# Designing a nanobody against an Ignavibacteria SmpA/OmlA domain protein

The target is a lipoprotein SmpA/OmlA domain-containing protein from Ignavibacteria, possibly just one domain of it. The binding site spans a helical region, neighboring strands and nearby loops.

Target sequence: MKKKFLFITLTLAILTSSGCYTVNTLKDQLQNWMGRTETELIHSWGAPSRDYPDGKGGKILIYNEKDYDGSTRIIQMYINKESKIYYFQVRWE

Starting nanobody sequence: EVQLVESGGGLVQAGESLRLSCAASGSISSYLLVGWYRQPPGKQREGVAAIGGGDSRDYAESVKGRFAISKANAKNTVYLQMNSLRPEDTAVYYCKVLRGGRSYWGQGTQVTVSS

In silico complex, binder last:
Amino acid sequence: MKKKFLFITLTLAILTSSGCYTVNTLKDQLQNWMGRTETELIHSWGAPSRDYPDGKGGKILIYNEKDYDGSTRIIQMYINKESKIYYFQVRWE
Amino acid sequence: EVQLVESGGGLVQAGESLRLSCAASGSISSYLLVGWYRQPPGKQREGVAAIGGGDSRDYAESVKGRFAISKANAKNTVYLQMNSLRPEDTAVYYCKVLRGGRSYWGQGTQVTVSS
């Protein structure tokens, strides 16, 4: 039973330290896009990887790219029905 | 299209300092992120330091307190000040920018730290 305890602890530590050192700097920059238009976003960032409805008459634009550590960085930009950016998320998978 | 040119690498003794520069073809204030990465001999590329549009800076644990990232928006240049260098800091150092959701890399500059 001691081995299971040790492996669980090591796994959690690895997961919490993996690939997250840039998250705050990226979020600060993404905040500057709030309130800007979808047209501005597409002109600056190009076409998203995919999109789908947000359930409120708007859409979610998905930008993903394989990161240097093999994970995929996913940026979601939420566009309201007035074509304005109102929310974002960033995560790694 | 983003073009990046790194400079400032070289051969130094352990304990010495180097300052790397990364000149960008576009306005660095418009990038989501600008960062430094390195590839040690025979190893995978790893992150070193990053700076965003604000004052937010992130560092790999192995370089905290020794390395400092900075930028000069007027010169479209990002710097990495590397102090207290160690042999394990030997690597090709790459500048990267994130423009939108896409990464762009420089060609790299060699840093060699002899013991």

Residues are numbered sequentially along each chain, without an antibody numbering scheme. All structures here are modeled, so every effect on binding is a prediction rather than a measurement. Each trial makes one mutation in the running best, which is initially the starting nanobody.

## CDR2 and CDR1 beside the helices

After Arg57 to Gln in CDR2, how well is the nanobody predicted to bind? About as well as before, so the starting design stays. Both side chains only graze the target's Thr25, which suggests that the positive charge contributes little here.

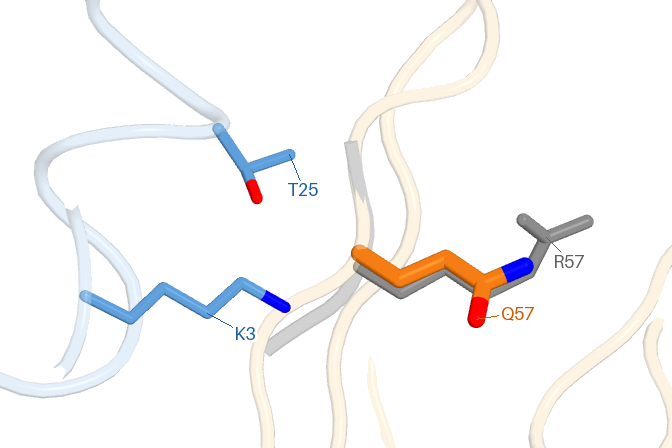
Arg57 to Gln near the target's Lys3 and Thr25, with the old side chain gray, the new one orange and target residues blue. Dashes in these pictures mark polar contacts in a single prediction; some don't hold up in repeat predictions, and the text doesn't count them.

Which better describes the Leu32 to Ile variant in CDR1: a stronger predicted binder than the running best, or a weaker one? A much weaker one. Leucine nestles against the target's Leu26, Gln29, Leu30 and Trp45, whereas the isoleucine variant has no reliable docked position. Isoleucine is just as hydrophobic but branches closer to the backbone, so shape probably matters at this patch.

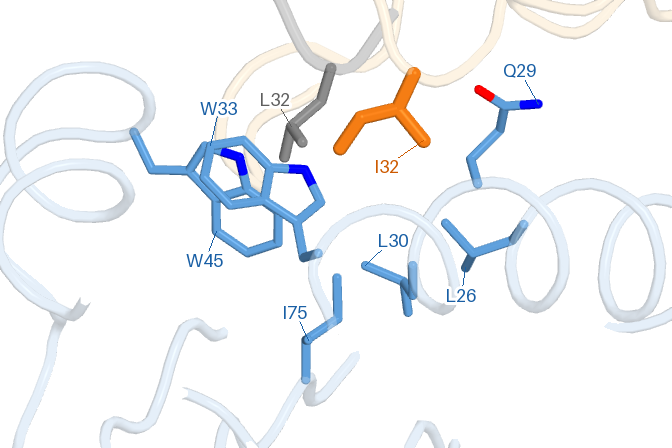
Leu32 to Ile, shown with the target's Leu26, Gln29, Leu30 and Trp45.

## CDR3 and CDR1 across the strands and helices

Would passing over Gly101 to Tyr in CDR3 mean missing a better binder? Yes, predicted binding improves, and this variant becomes the running best. Glycine offers only a backbone hydrogen bond to the target's Arg73. Tyrosine keeps that bond and rests against the target's Trp45, Tyr63, Asn64 and Glu65. Covering this partly aromatic surface apparently outweighs a lost contact between binder Leu33 and target Thr22.

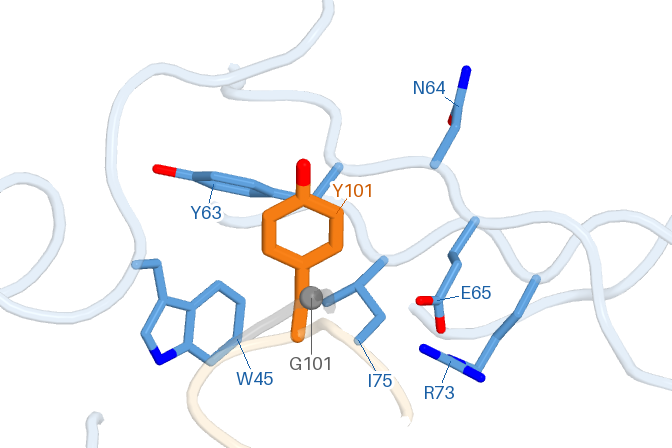
Gly101 to Tyr among the target's Trp45, Tyr63, Asn64, Glu65 and Arg73.

How is binding expected to fare after Leu32 to Lys in CDR1? Far worse than before. Lysine makes no lasting contact with the target, abandoning the patch around Leu26 and Trp45. The binder's framework gains hydrogen bonds to target Thr22 and Tyr68, but binder Gly53 loses its bond to target Gln29. A charged tip is probably a poor match for leucine's largely nonpolar seat.

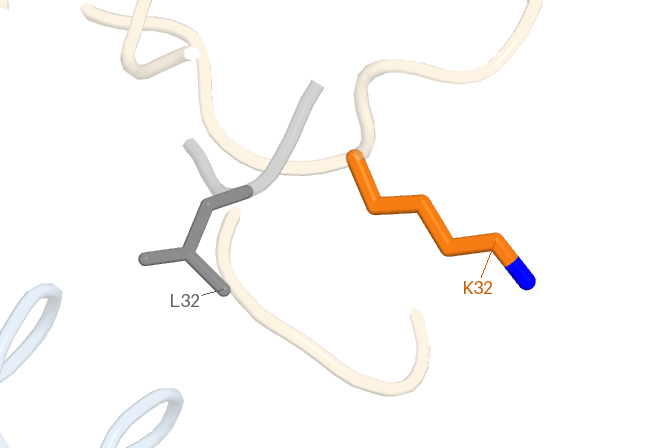
Leu32 to Lys, with the earlier binder laid onto the variant's pose.

Is the Ser103 to Asp variant in CDR3 a stronger or weaker predicted binder than the running best? A weaker one. Serine hydrogen-bonds to the target's Glu65 through both backbone and side chain. Aspartate gives up those bonds for a salt bridge with target Arg73, while approaching the like-charged Asp67. The pose shifts, and binder Leu32 leaves target Leu26, Leu30 and Trp45. The new charge pair seems too little to repay these losses.

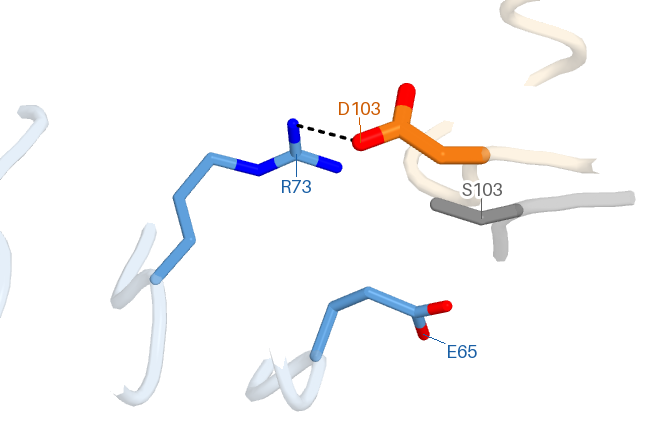
Ser103 to Asp beside the target's Glu65 and Arg73.

If we skip Gly100 to Leu in CDR3, do we miss a better binder? No, predicted binding falls sharply. Glycine only brushes the target's Ser44 and Trp45, and with leucine the complex cannot be modeled with confidence. So slight a contact does not explain the result, though the loop may need glycine's small size or backbone freedom.

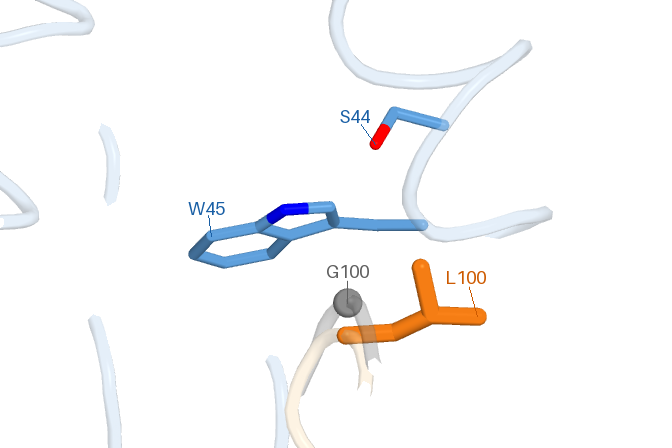
Gly100 to Leu near the target's Ser44 and Trp45.

After Leu32 to Phe in CDR1, how well should the modeled nanobody bind? Less well than before. Phenylalanine keeps the target's Gln29 and Trp45 and reaches Trp33, but loses Leu26 and Leu30. Binder Gly53 also loses its hydrogen bond to target Gln29, and binder Leu98 parts from target Arg73. The ring is suitably nonpolar but seems unable to sit where leucine does.

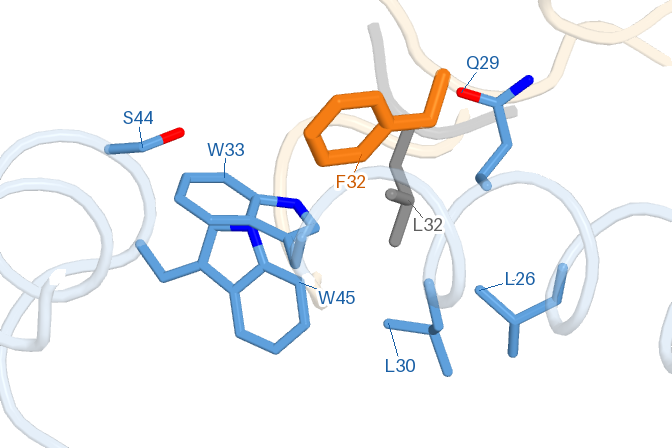
Leu32 to Phe, shown with the target's Leu26, Gln29, Leu30, Trp33 and Trp45.

Does Ser103 to Arg in CDR3 give a stronger or weaker predicted binder? A far weaker one. Serine's bonds to the target's Glu65 give way to a model with no dependable pose. Arginine might seem a natural partner for glutamate, but the target's positive Arg73 is also close, and a long side chain may not fit where a small hydroxyl does.

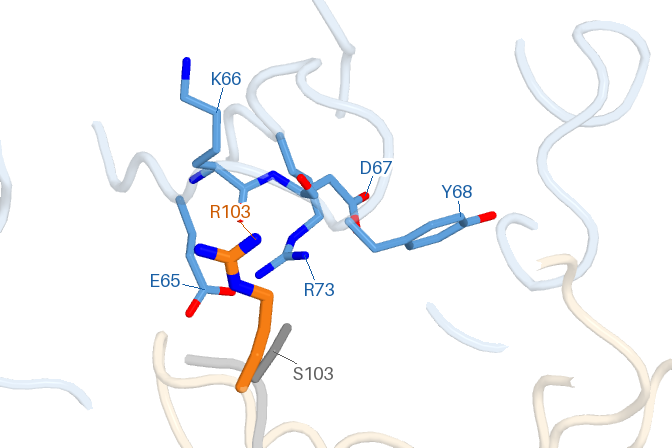
Ser103 to Arg laid onto the earlier design's pose, near the target's Glu65, Asp67 and Arg73.

Would leaving out Arg102 to Ile in CDR3 cost us a better binder? Yes, it is predicted to bind better and becomes the running best, with Tyr101 retained. Arginine hardly meets the target's Glu65 despite their opposite charges, while isoleucine packs against it, plausibly along its nonpolar stem. Farther away, binder Leu33 and Asp58 gain contact with target Thr22, and Asp58 bonds to the backbone of target Asn24. The benefit may partly reflect better seating overall.

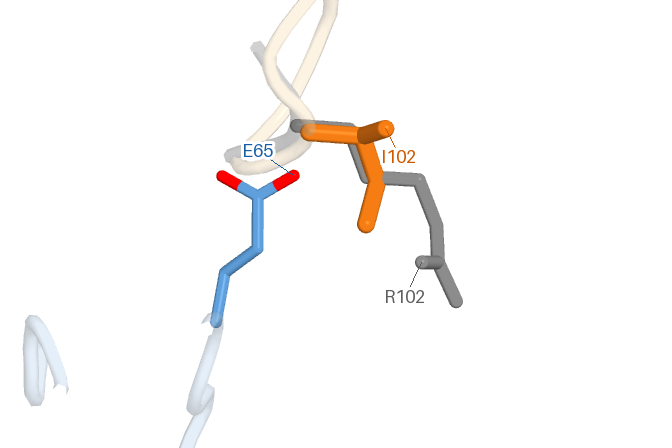
Arg102 to Ile beside the target's Glu65.

## From the CDR2 contacts to the Trp45 surface

What happens to predicted binding after Asp58 to Asn in CDR2? It becomes much worse. Aspartate lies against the target's Tyr21, Thr22, Asn24 and Thr25, hydrogen-bonding to both backbone and side chain of the last two. Asparagine retains only the Tyr21 contact and a bond to Thr25, and binder Lys96 loses its salt bridge with target Asp67. A carboxylate can accept hydrogen bonds on both oxygens, which probably suits the exposed backbone NH groups near the start of this helix.

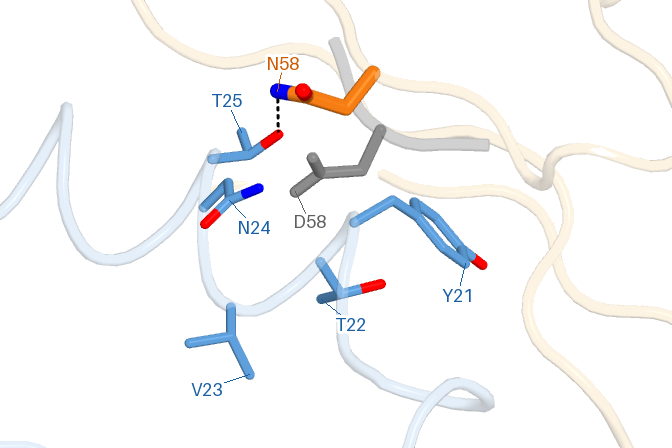
Asp58 to Asn alongside the target's Tyr21 through Thr25.

With Tyr101 and Ile102 in place, is Leu32 to Ile in CDR1 predicted to strengthen or weaken binding? It weakens it greatly. Isoleucine touches only the target's Gln29, giving up Leu26, Leu30 and Trp45, and binder Asp58 loses a hydrogen bond to target Asn24. The CDR3 gains apparently cannot make up for the altered shape here.

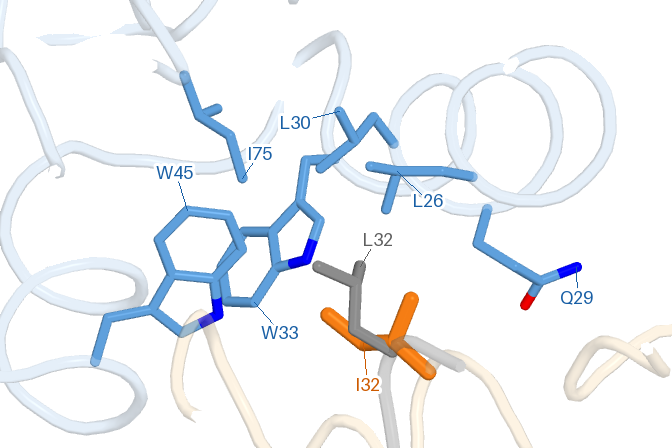
Leu32 to Ile in the later design, with the target's Leu26, Gln29, Leu30 and Trp45.

Would setting aside the CDR3 reversion Tyr101 to Gly mean overlooking a better binder? No, computed binding drops steeply. Tyrosine now covers the target's Trp45, Tyr63 and Asn64, with its backbone bonded to Arg73. Without the ring, no convincing pose emerges, suggesting that Ile102 cannot stand in for it.

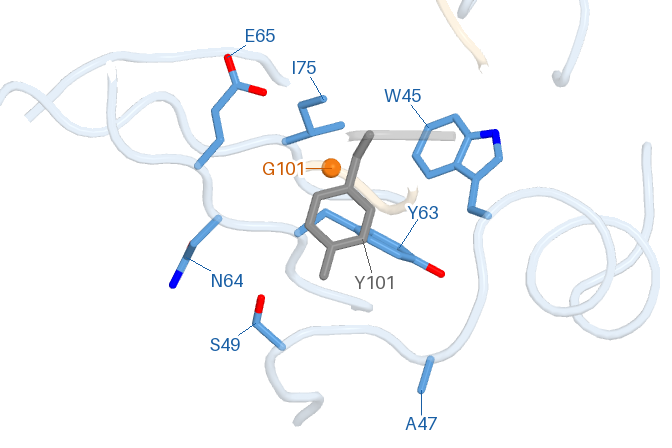
Tyr101 to Gly, shown with the target's Trp45, Tyr63 and Asn64.

After Gly53 to Ser in CDR2, how well is the nanobody expected to bind? About as well as before, so glycine stays. Serine preserves the backbone hydrogen bond to the target's Gln29 and adds one from its hydroxyl. That bond may merely replace one with water, bringing little net gain.

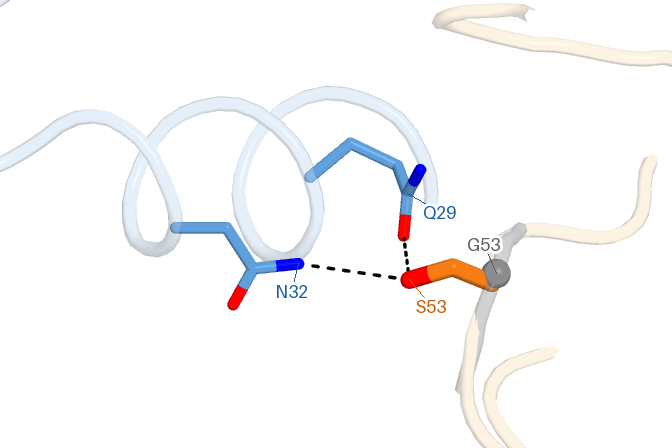
Gly53 to Ser near the target's Gln29 and Asn32.

## CDR3 against the strands

Which describes the Tyr101 to Leu variant in CDR3: a stronger predicted binder, or a weaker one? A much weaker one. Tyrosine spans the target's Trp45, Tyr63 and Asn64, but the leucine variant finds no well-defined placement. Hydrophobicity alone seems insufficient, and the surface probably favors a broad, flat ring.

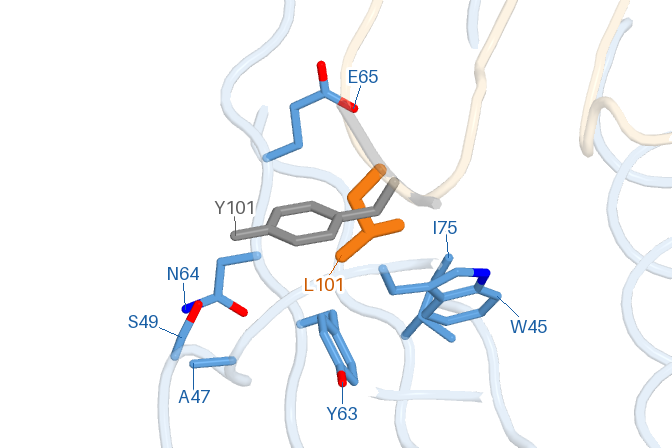
Tyr101 to Leu, shown with the target's Trp45, Tyr63 and Asn64.

Would dropping Ser103 to Ala in CDR3 mean missing a better binder? No, predicted binding declines. Alanine keeps the backbone hydrogen bond to the target's Glu65 but cannot make the side-chain one, and a new bond from binder Tyr37 to target Tyr21 does not compensate. Together with aspartate and arginine, this points to the value of serine's small hydroxyl.

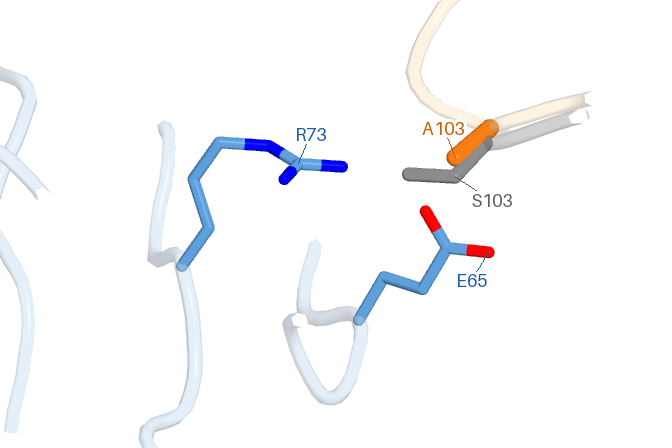
Ser103 to Ala beside the target's Glu65 and Arg73.

How does modeled binding respond to Tyr101 to Glu in CDR3? It gets far worse. Glutamate hydrogen-bonds to the target's Ser49 and the backbone of Asn64 and still touches Tyr63, but the Trp45 contact and the bond to Arg73 disappear. Binder Ile102 also loses its packing against target Glu65, and Ser103 its backbone bond there. New polar contacts seem a poor substitute for the ring.

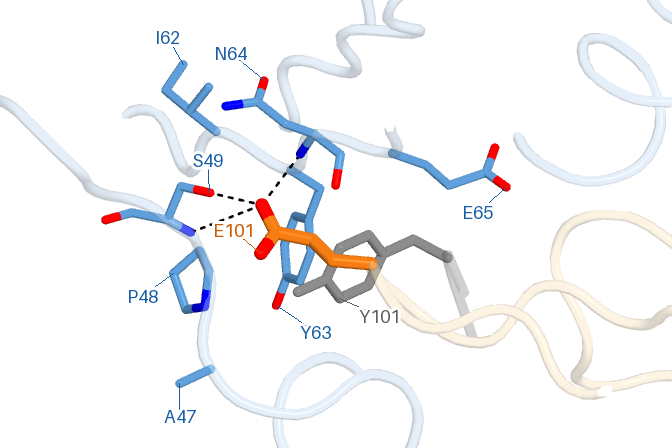
Tyr101 to Glu near the target's Ser49, Tyr63, Asn64 and Glu65.

## The surface around Thr22 and Leu26

Is the Ala50 to Trp variant in CDR2 predicted to be stronger or weaker than the running best? Far weaker. Alanine's methyl group sits against the target's Thr22 and Thr25, while tryptophan leaves the docking uncertain. The surfaces probably approach too closely to admit so large a side chain.

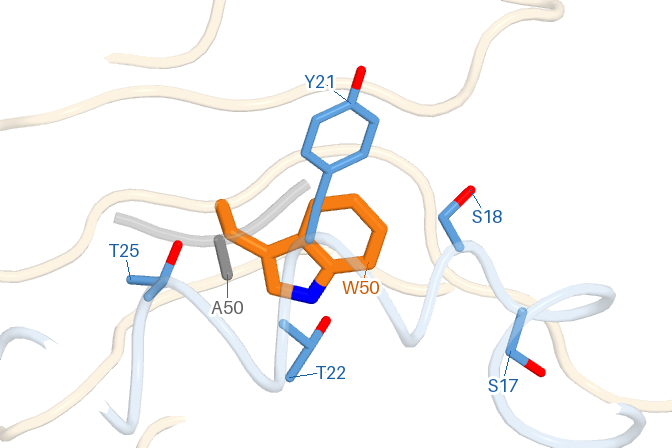
Ala50 to Trp near the target's Tyr21, Thr22 and Thr25.

Would omitting Leu98 to Phe in CDR3 forfeit a better binder? No, predicted binding is much poorer. Phenylalanine keeps leucine's contact with the target's Arg73 and adds Leu26. However, binder Leu32 loses target Leu30 and Trp45, and binder Leu33 trades target Thr22 for Leu26. The larger ring appears to gain local contact by unseating CDR1.

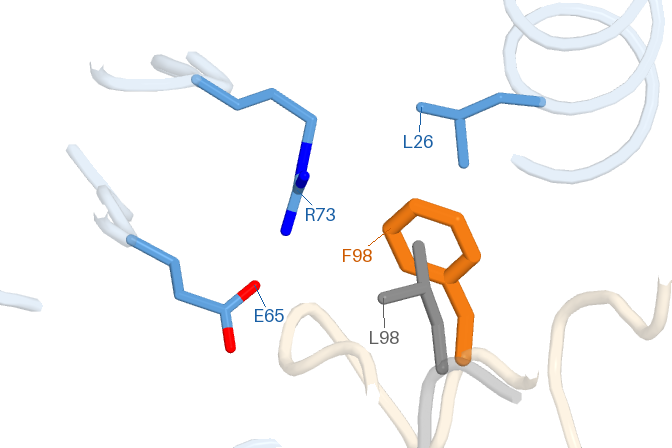
Leu98 to Phe, shown with the target's Leu26, Glu65 and Arg73.

## What this target wants from a binder

The best design carries Gly101 to Tyr and Arg102 to Ile. It has a confidently modeled interface and is predicted to bind far better than the starting nanobody.

Final nanobody sequence: EVQLVESGGGLVQAGESLRLSCAASGSISSYLLVGWYRQPPGKQREGVAAIGGGDSRDYAESVKGRFAISKANAKNTVYLQMNSLRPEDTAVYYCKVLRGYISYWGQGTQVTVSS

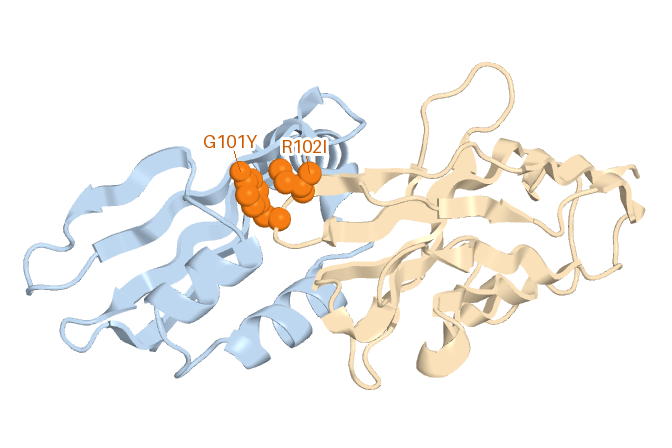
The whole final complex, with the target pale blue, the binder pale orange and side chains that differ from the start as orange spheres.

The predictions favor leucine at binder position 32, fitted against the target's Leu26, Gln29, Leu30 and Trp45, and tyrosine at 101, lying across the target's Trp45, Tyr63 and Asn64. Target Glu65 is best met by packing from binder Ile102 and hydrogen bonds from Ser103. Toward the other side of the site, binder Asp58 supplies a carboxylate for target Asn24 and Thr25. Gln57 and Ser53 are tolerated in the binder without clear benefit.

The predictions disfavor added bulk at binder Ala50, Leu98 and Gly100, a different shape or a charge at 32, and loss of the ring at 101, the hydroxyl at 103 or the charge at 58. They favor new contacts that leave the existing ones seated.